# Fitting a nanobody to an arginine-rich site on a sulfurtransferase-like protein

Arginines are awkward partners: their long, flexible side chains end in charged groups that are costly to shield from water without compensation. This site, on thiosulfate sulfurtransferase like domain containing 1 from Leporidae (rabbits and hares), set several of them around a loop bearing a hydrophobic methionine. A binder had to accommodate both kinds of chemistry in a small space.

Target sequence: MAGGARAPSSAPTVSLPELRSLLAAGRARLFDVRSREEAAAGTIPGALNIPVSELESALQMEPAAFQARYSAQKPTLEEENLVFFCQMGRRGSQAAQLARKLGYTGARNYAGAYREWLEQQG

Starting nanobody (VHH): EVQLQASGGGLVQAGGSLRLSCAASGSDSEDYNMAWYRQSPGKERELVAKSTYASSKYADSVKGRFTISNDAAKNTVDLQMNSLKPEDTAVYYCNAEVVVLRGGRLYEYDVWGQGTQVTVSS

Co-folded model of the target and the binder:
Amino acid sequence: MAGGARAPSSAPTVSLPELRSLLAAGRARLFDVRSREEAAAGTIPGALNIPVSELESALQMEPAAFQARYSAQKPTLEEENLVFFCQMGRRGSQAAQLARKLGYTGARNYAGAYREWLEQQG
Amino acid sequence: EVQLQASGGGLVQAGGSLRLSCAASGSDSEDYNMAWYRQSPGKERELVAKSTYASSKYADSVKGRFTISNDAAKNTVDLQMNSLKPEDTAVYYCNAEVVVLRGGRLYEYDVWGQGTQVTVSS
């Protein structure tokens, strides 16, 4: 049985400075995995809101269904900077772990999350 | 609502090790950071270690000996305590800093687990 790698206790992360750099370069896709109510009250510009409760289904949809539901292209498995965030980091870690389990090896958690974004950007 | 269950305490000789575990249950829609605190007789409760998914923070007295780890998928946080000293004798408490959206407003509050006794004999 080929299960020799230790599972990390949390998903890989991206820091705020790195996230800023990736966004400025147009190299990241950003997913707000908070509830729709949370995202409606404010989110990081350019983020696509997919509540963590529906993320597995969203990433398993056919691309056309994803486009119809979220008005955005479904990410491909090859994309390197799929960044998930929530309010304080927990749901973003869950989302990144889930996406990686589904083959999105470029998925990472912006662990500073929306709380840090607001504190630093205002 | 979030509830915390701590385990893993006990009696150990100086130089030994223990692993504490804390499991959170309740709502999967909430976001929270988990931490370990301790309280020795006659002293105030003090932070031992905190995990924010972005980083870990440790009290100076435990740096290099204790390691906090979390698993967002299992909703657990563990504290690995190595090179234990009699001064580490205390009741250890798991804590969650919780954020919840209710009626369009964000509320932040702390939840505390039952303490677990750690006794380090010389």
């Amino acid at each position: 049985m080929a299960g020799g790698a230790r599972a990390p206790s949390s998903a890989p992360t991206v820091s705020l400075p790195e996230l800023r750099s990736l966004l400025a370069a147009g190299r990241a896709r950003l997913f707000d995995v908070r509830s729709r109510e949370e995202a409606a009250a404010g989110t990081i510009p350019g983020a696509l809101n997919i509540p963590v409760s529906e993320l597995e289904s969203a990433l398993q949809m056919e691309p056309a269904a994803f486009q119809a539901r979220y008005s955005a292209q479904k990410p491909t498995l090859e994309e390197e900077n799929l960044v998930f965030f929530c309010q304080m980091g927990r749901r973003g870690s869950q989302a990144a772990q889930l996406a990686r389990k589904l083959g999105y090896t470029g998925a990472r958690n912006y662990a500073g999350a929306y709380r840090e974004w607001l504190e630093q950007q205002g | 609502e979030v509830q915390l269950q701590a385990s893993g305490g006990g009696l150990v000789q100086a130089g030994g090790s223990l692993r504490l575990s804390c499991a959170a249950s309740g709502s999967d829609s909430e976001d929270y950071n988990m931490a370990w605190y301790r309280q020795s007789p006659g002293k105030e409760r003090e932070l031992v270690a905190k995990s924010t998914y972005a980083s870990s923070k440790y009290a100076d007295s435990v740096k290099g000996r204790f390691t906090i780890s979390n698993d967002a998928a299992k909703n657990t946080v563990d504290l690995q305590m190595n090179s234990l000293k009699p001064e580490d004798t205390a009741v250890y408490y798991c804590n969650a800093e919780v954020v919840v959206l209710r009626g369009g407003r964000l509320y932040e509050y702390d939840v505390w687990g039952q303490g677990t006794q750690v006794t380090v004999s010389s």

All structures and binding outcomes here came from computation, and none from measurement. Residues are numbered sequentially along each chain, without an antibody numbering scheme. Each trial mutated the reference, meaning the best design so far, and was compared with it.

## The flanks of the target loop

Trial 1 introduced p.Asp28Tyr/p.Glu108Gln. The binder's Asp28, in CDR1, had a backbone hydrogen bond to target Arg90, while Glu108, in CDR3, formed a salt bridge with target Arg115. The variant was level with the reference by the score and was not kept. Tyr28 made no lasting contact and Gln108 only grazed Arg115, suggesting that neither original interaction was essential.

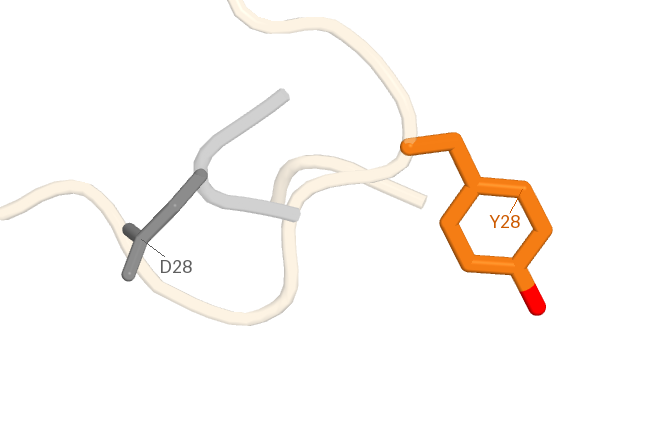
Close-up of p.Asp28Tyr with the old binder laid onto the new pose, old side chain gray and new orange; target residues, blue in other close-ups, lie too far away to be drawn. Each close-up shows one of several predicted models, with close polar atoms joined by dashes; the discussion ignores those that don't recur across predictions.

Trial 2 spanned all three CDRs with p.Glu30Asp/p.Ala54Gly/p.Leu101Gln. Glu30 had a backbone hydrogen bond to target Arg90, Ala54 rested on target Ala111, and Leu101 lay against target Glu37 and Glu38. This combination underperformed in silico and was dropped. No reliable pose emerged. Lost nonpolar surface at positions 54 and 101 was a possible cause, but the mutations could not be separated.

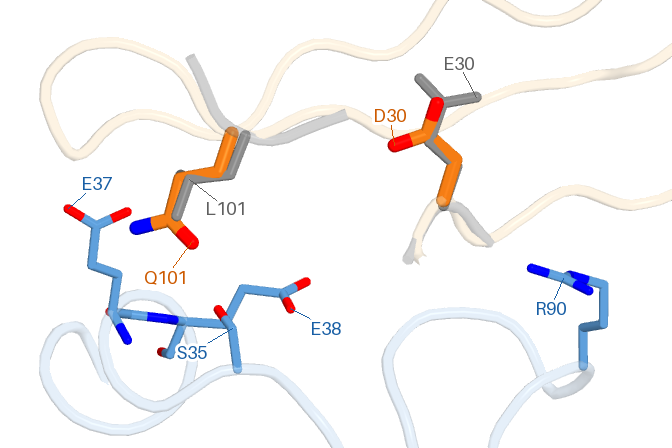
The p.Leu101Gln and p.Glu30Asp mutations, with target Ser35, Glu37, Glu38 and Arg90.

Trial 3 changed the salt-bridge partner of target Arg115 alone, through p.Glu108Tyr. It outperformed the reference in silico and took its place. Tyr108 hydrogen-bonded to target Gln87 and packed against Met88 and Arg115. Elsewhere, binder Tyr32 gained a hydrogen bond to Arg90, and Val99 picked up packing with Gln87 as Asp31 lost it. A broad ring with a polar tip probably suited this mixed surface better than an exposed ion pair.

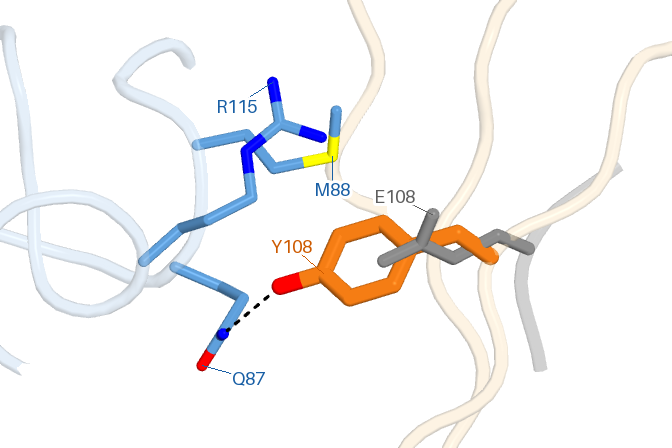
The p.Glu108Tyr mutation beside target Gln87, Met88 and Arg115.

## The target loop from Gln87 to Arg91

Trial 4 made p.Asp31Trp in CDR1. Asp31 hydrogen-bonded to the target backbone at Gln87, Met88 and Arg90, packed against Met88 and Arg91, and formed a salt bridge with Arg91. The variant was far inferior by the score and was discarded. It could not be placed on the target with confidence. A small carboxylate can accept hydrogen bonds from several backbone NH groups while offsetting nearby positive charge, and a bulky indole presumably could do neither.

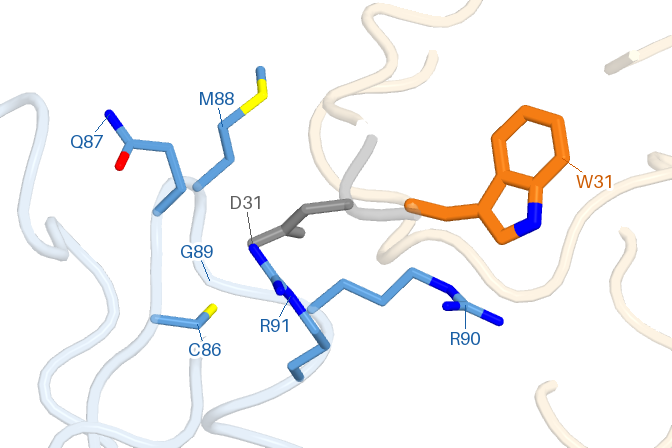
The p.Asp31Trp variant laid onto the earlier design's pose, with target Cys86 through Arg91.

Trial 5 combined p.Asp31Trp/p.Val99Asn, replacing that same aspartate and a CDR3 valine that touched target Gln87 and Met88. It underperformed by a wide margin in silico, leaving the reference in place. Again the pose was uncertain. Since Trp31 alone had been enough for a large loss, little could be learned about Asn99.

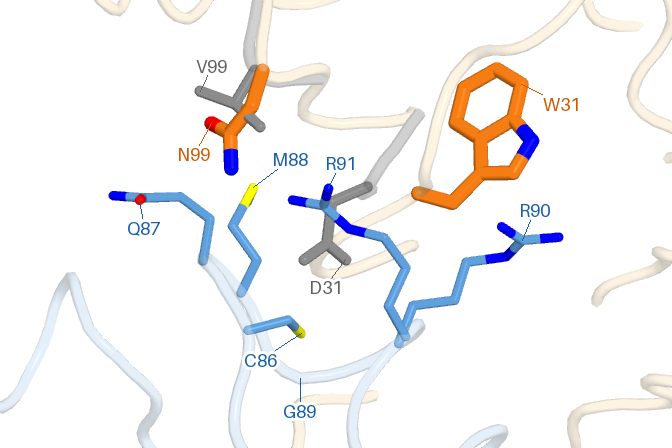
The p.Asp31Trp/p.Val99Asn variant on the earlier design's pose, with target Cys86 through Arg91.

In trial 6, the mutations were p.Tyr32Met/p.Val99Ile/p.Leu101Phe. Tyr32 packed against and hydrogen-bonded to target Arg90, Val99 met Gln87 and Met88, and Leu101 met Glu37 and Glu38. The score was essentially unchanged, so the reference stayed. Ile99 and Phe101 kept their predecessors' partners, whereas Met32 only brushed Met88 and Arg90. Other contacts shifted both ways: binder Asp31 gained a hydrogen bond to the Gly89 backbone, for example, while Tyr108 lost its bond to Gln87. Gains and losses may have cancelled.

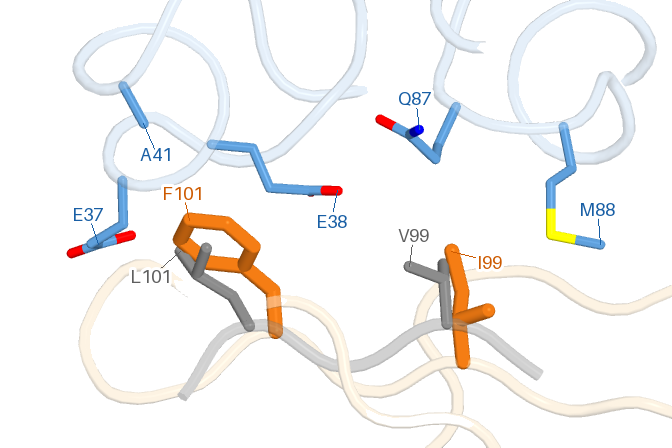
The p.Leu101Phe and p.Val99Ile mutations, with target Glu37, Glu38, Ala41, Gln87 and Met88.

## Around target Arg90

Trial 7 applied p.Glu30Asp/p.Tyr32Trp to residues that both hydrogen-bonded to target Arg90, Glu30 through the backbone and Tyr32 while also packing against it. The pair proved superior by the score and became the reference. Asp30 retained the backbone bond, and Trp32 packed against Arg90 without a hydrogen bond. A larger aromatic face may have suited the arginine, although neither mutation was tested alone.

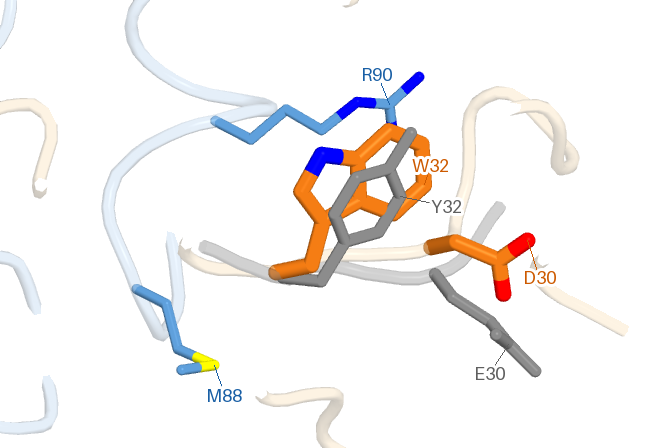
The p.Tyr32Trp and p.Glu30Asp mutations near target Met88 and Arg90.

Trial 8 placed p.Tyr53Glu in CDR2, where the tyrosine lay across target Gly89, Arg90 and Ser93. The result was inferior by the score and was set aside. Glu53 still touched Gly89 and Ser93 and added a hydrogen bond to Ser93, but lost Arg90. The ring's coverage of that arginine was apparently worth more than a negative charge that formed no salt bridge.

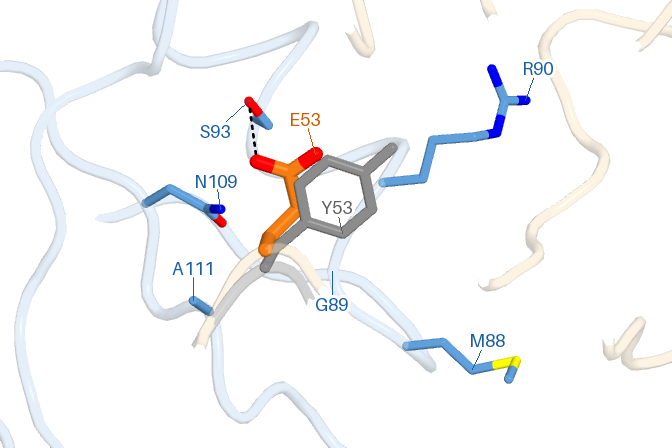
The p.Tyr53Glu mutation, with target Met88, Gly89, Arg90, Ser93, Asn109 and Ala111.

## CDR1 and CDR3 along the target loop

Trial 9 paired two conservative mutations, p.Ser29Thr/p.Tyr108Phe. Ser29 had a backbone hydrogen bond to target Arg91, and Tyr108 bonded to Gln87 while resting on Met88 and Arg115. In silico the variant underperformed heavily, and it was not retained. Thr29 preserved its bond, but Phe108 lacked the Gln87 bond and scarcely reached Met88 and Arg115. This suggested that the hydroxyl had held the ring in position, though Thr29 may have contributed to the loss.

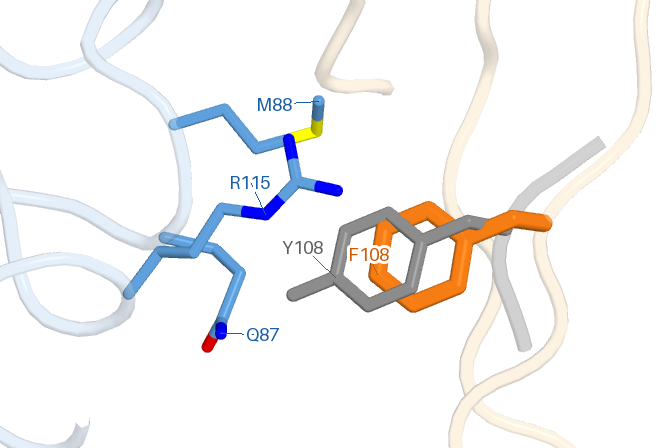
The p.Tyr108Phe mutation beside target Gln87, Met88 and Arg115.

Trial 10 brought together p.Ser29Asp/p.Asp31Tyr/p.Ala54Thr. Ser29 bonded through the backbone to target Arg91, Asp31 engaged the target loop's backbone and the charge of Arg91, and Ala54 touched Ala111. The variant was markedly inferior by the score and was dropped. It gave no dependable pose. Another aromatic replacement of Asp31 was the likeliest cause, given trial 4, but the other mutations were not cleared by this result.

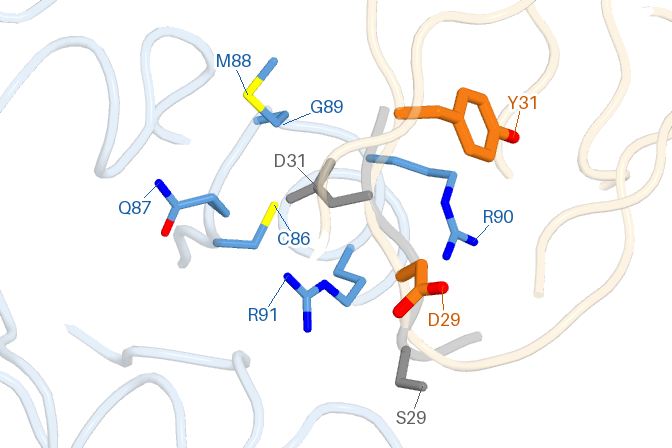
The p.Asp31Tyr and p.Ser29Asp mutations, with target Cys86 through Arg91.

Trial 11 tested p.Ser29Asp/p.Asn33Val, changing the backbone partner of target Arg91 and a CDR1 asparagine that touched Met88. This design outperformed the reference in silico and was carried forward. Asp29 and Val33 kept the same partners, and binder Asp28 regained a backbone hydrogen bond to Arg90. Extra negative charge near the arginines and a nonpolar neighbor for methionine were both plausible benefits. Asp29 was evidently compatible with this interface.

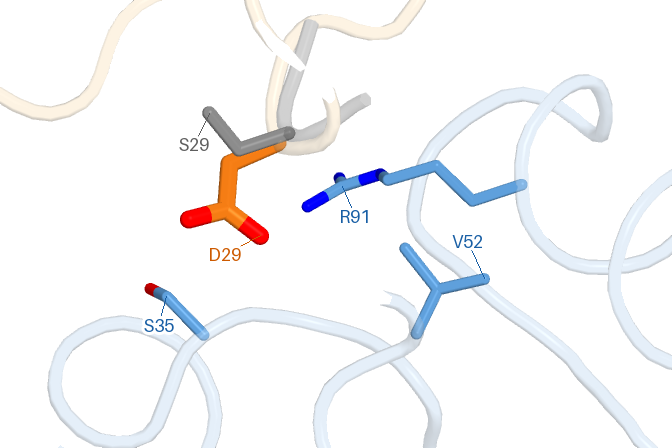
The p.Ser29Asp mutation, with target Ser35, Val52 and Arg91.

Trial 12 used p.Tyr108Met alone to replace the ring that contacted target Gln87, Met88 and Arg115. By the score it was greatly inferior, and Tyr108 stayed. Met108 made only glancing contact with Met88. Together with the phenylalanine variant, this implied that hydrophobicity could not stand in for tyrosine's combination of ring and hydroxyl.

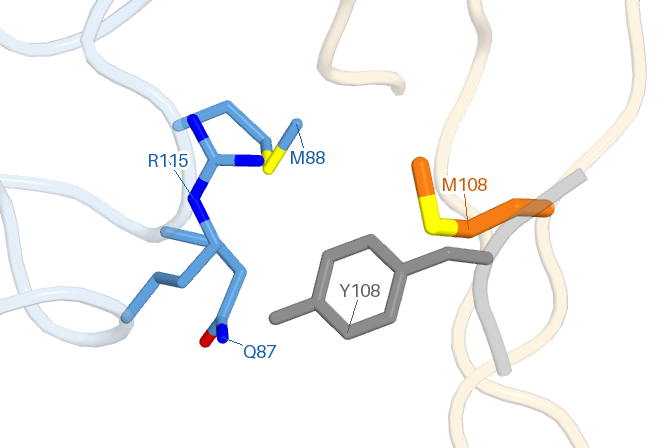
The p.Tyr108Met mutation beside target Gln87, Met88 and Arg115.

Trial 13 made p.Asp30Trp, at a residue whose contact was a backbone hydrogen bond to target Arg90. The variant underperformed in silico and was not adopted. Trp30 kept that bond, and neighboring Asp31 even gained contacts with target Gly89, Arg90 and Arg91, so the contacts did not explain the decline. Losing negative charge near the arginines was one possibility.

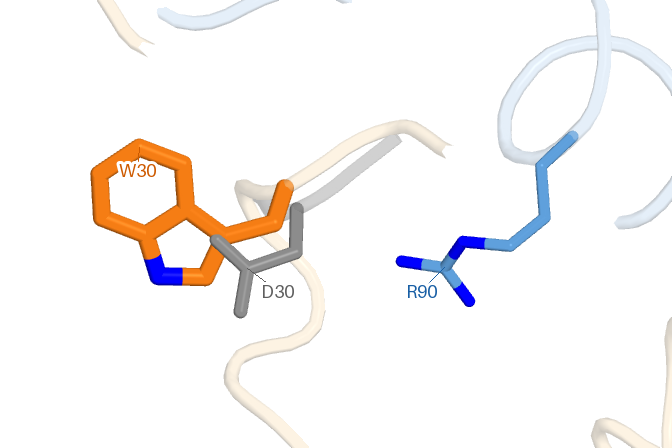
The p.Asp30Trp mutation next to target Arg90.

## CDR3 between the target's Met88 and acidic helix

Trial 14 altered consecutive residues with p.Val99Ala/p.Val100Ser/p.Leu101Phe. Val99 touched target Gln87 and Met88, Val100 had no persistent partner, and Leu101 lay on Glu37 and Glu38. Superior by the score, this variant became the reference. Ala99 touched only Met88, Ser100 remained unengaged, and Phe101 extended its packing to Ala41. Binder Asp31 gained packing with Gln87, a salt bridge with Arg90 and a hydrogen bond to the Arg91 backbone. Less bulk at position 99 may have let the target loop settle around Asp31. Phe101 had also appeared in the unchanged result of trial 6, so it could not be given sole credit.

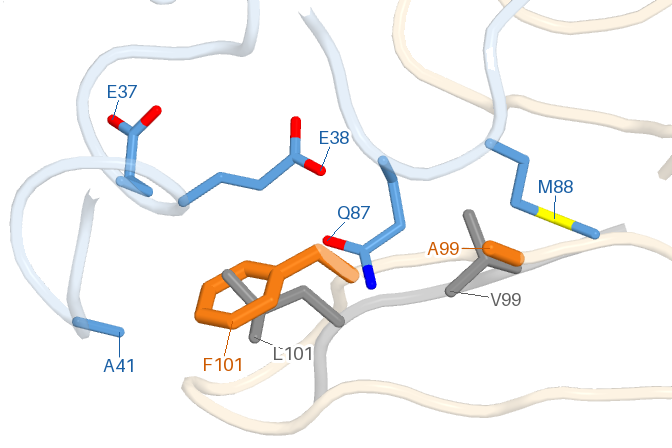
The p.Leu101Phe and p.Val99Ala mutations, with target Glu37, Glu38, Ala41, Gln87 and Met88.

Trial 15 introduced p.Glu97His/p.Ala99Leu/p.Leu106Met. Glu97 formed a salt bridge with target Arg115 and, like Ala99, packed against Met88, while Leu106 touched Gln87. The variant underperformed severely in silico and was discarded. His97 lost the salt bridge and barely reached Met88, and Met106 only skimmed Gln87. Leu99 contacted Gln87 and Met88, but binder Asp31 lost its packing with Cys86 and Gln87 and its bond to the Arg91 backbone. Both the missing charge and crowding of the loop could have mattered.

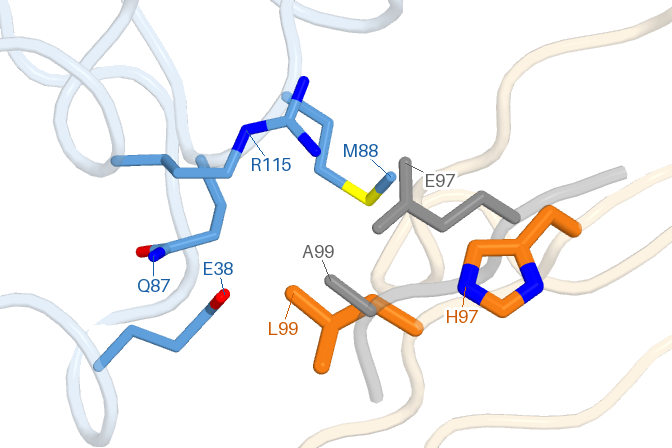
The p.Ala99Leu and p.Glu97His mutations, with target Glu38, Gln87, Met88 and Arg115.

## What the target asks of a binder

The best design came from trial 14 and carried p.Ser29Asp/p.Glu30Asp/p.Tyr32Trp/p.Asn33Val/p.Val99Ala/p.Val100Ser/p.Leu101Phe/p.Glu108Tyr. It far outperformed the starting nanobody in silico, with a confidently predicted interface.

Final sequence: EVQLQASGGGLVQAGGSLRLSCAASGSDDDDWVMAWYRQSPGKERELVAKSTYASSKYADSVKGRFTISNDAAKNTVDLQMNSLKPEDTAVYYCNAEVASFRGGRLYYYDVWGQGTQVTVSS

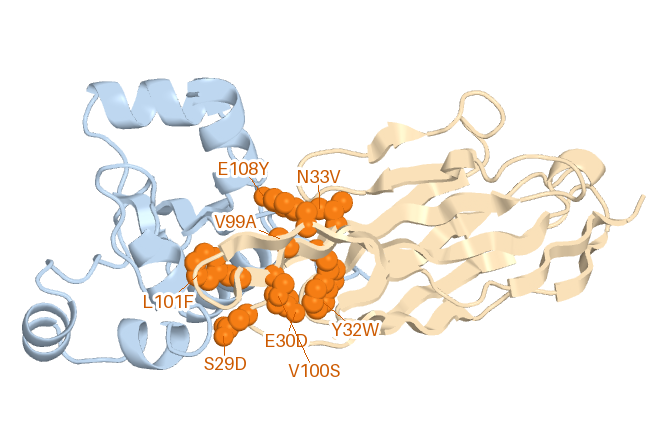
The whole final complex, target pale blue and binder pale orange, with side chains that differ from the start as orange spheres.

The predictions favored a binder built around Asp31, a small acid that met the target loop's backbone and the charges of Arg90 and Arg91. Binder positions 28 to 30, all aspartates, added backbone hydrogen bonds to those arginines, and aromatic rings at 32 and 53 covered Arg90. Position 108 was best served by tyrosine, which joined target Gln87, Met88 and Arg115.

With less certainty, because the mutations came in groups, the predictions also favored small nonpolar residues at binder positions 33 and 99 against Met88, glutamate at 97 opposite Arg115, and phenylalanine at 101 on the acidic helix. They argued against bulky aromatics at 30 or 31, glutamate at 53, and purely hydrophobic substitutes for Tyr108.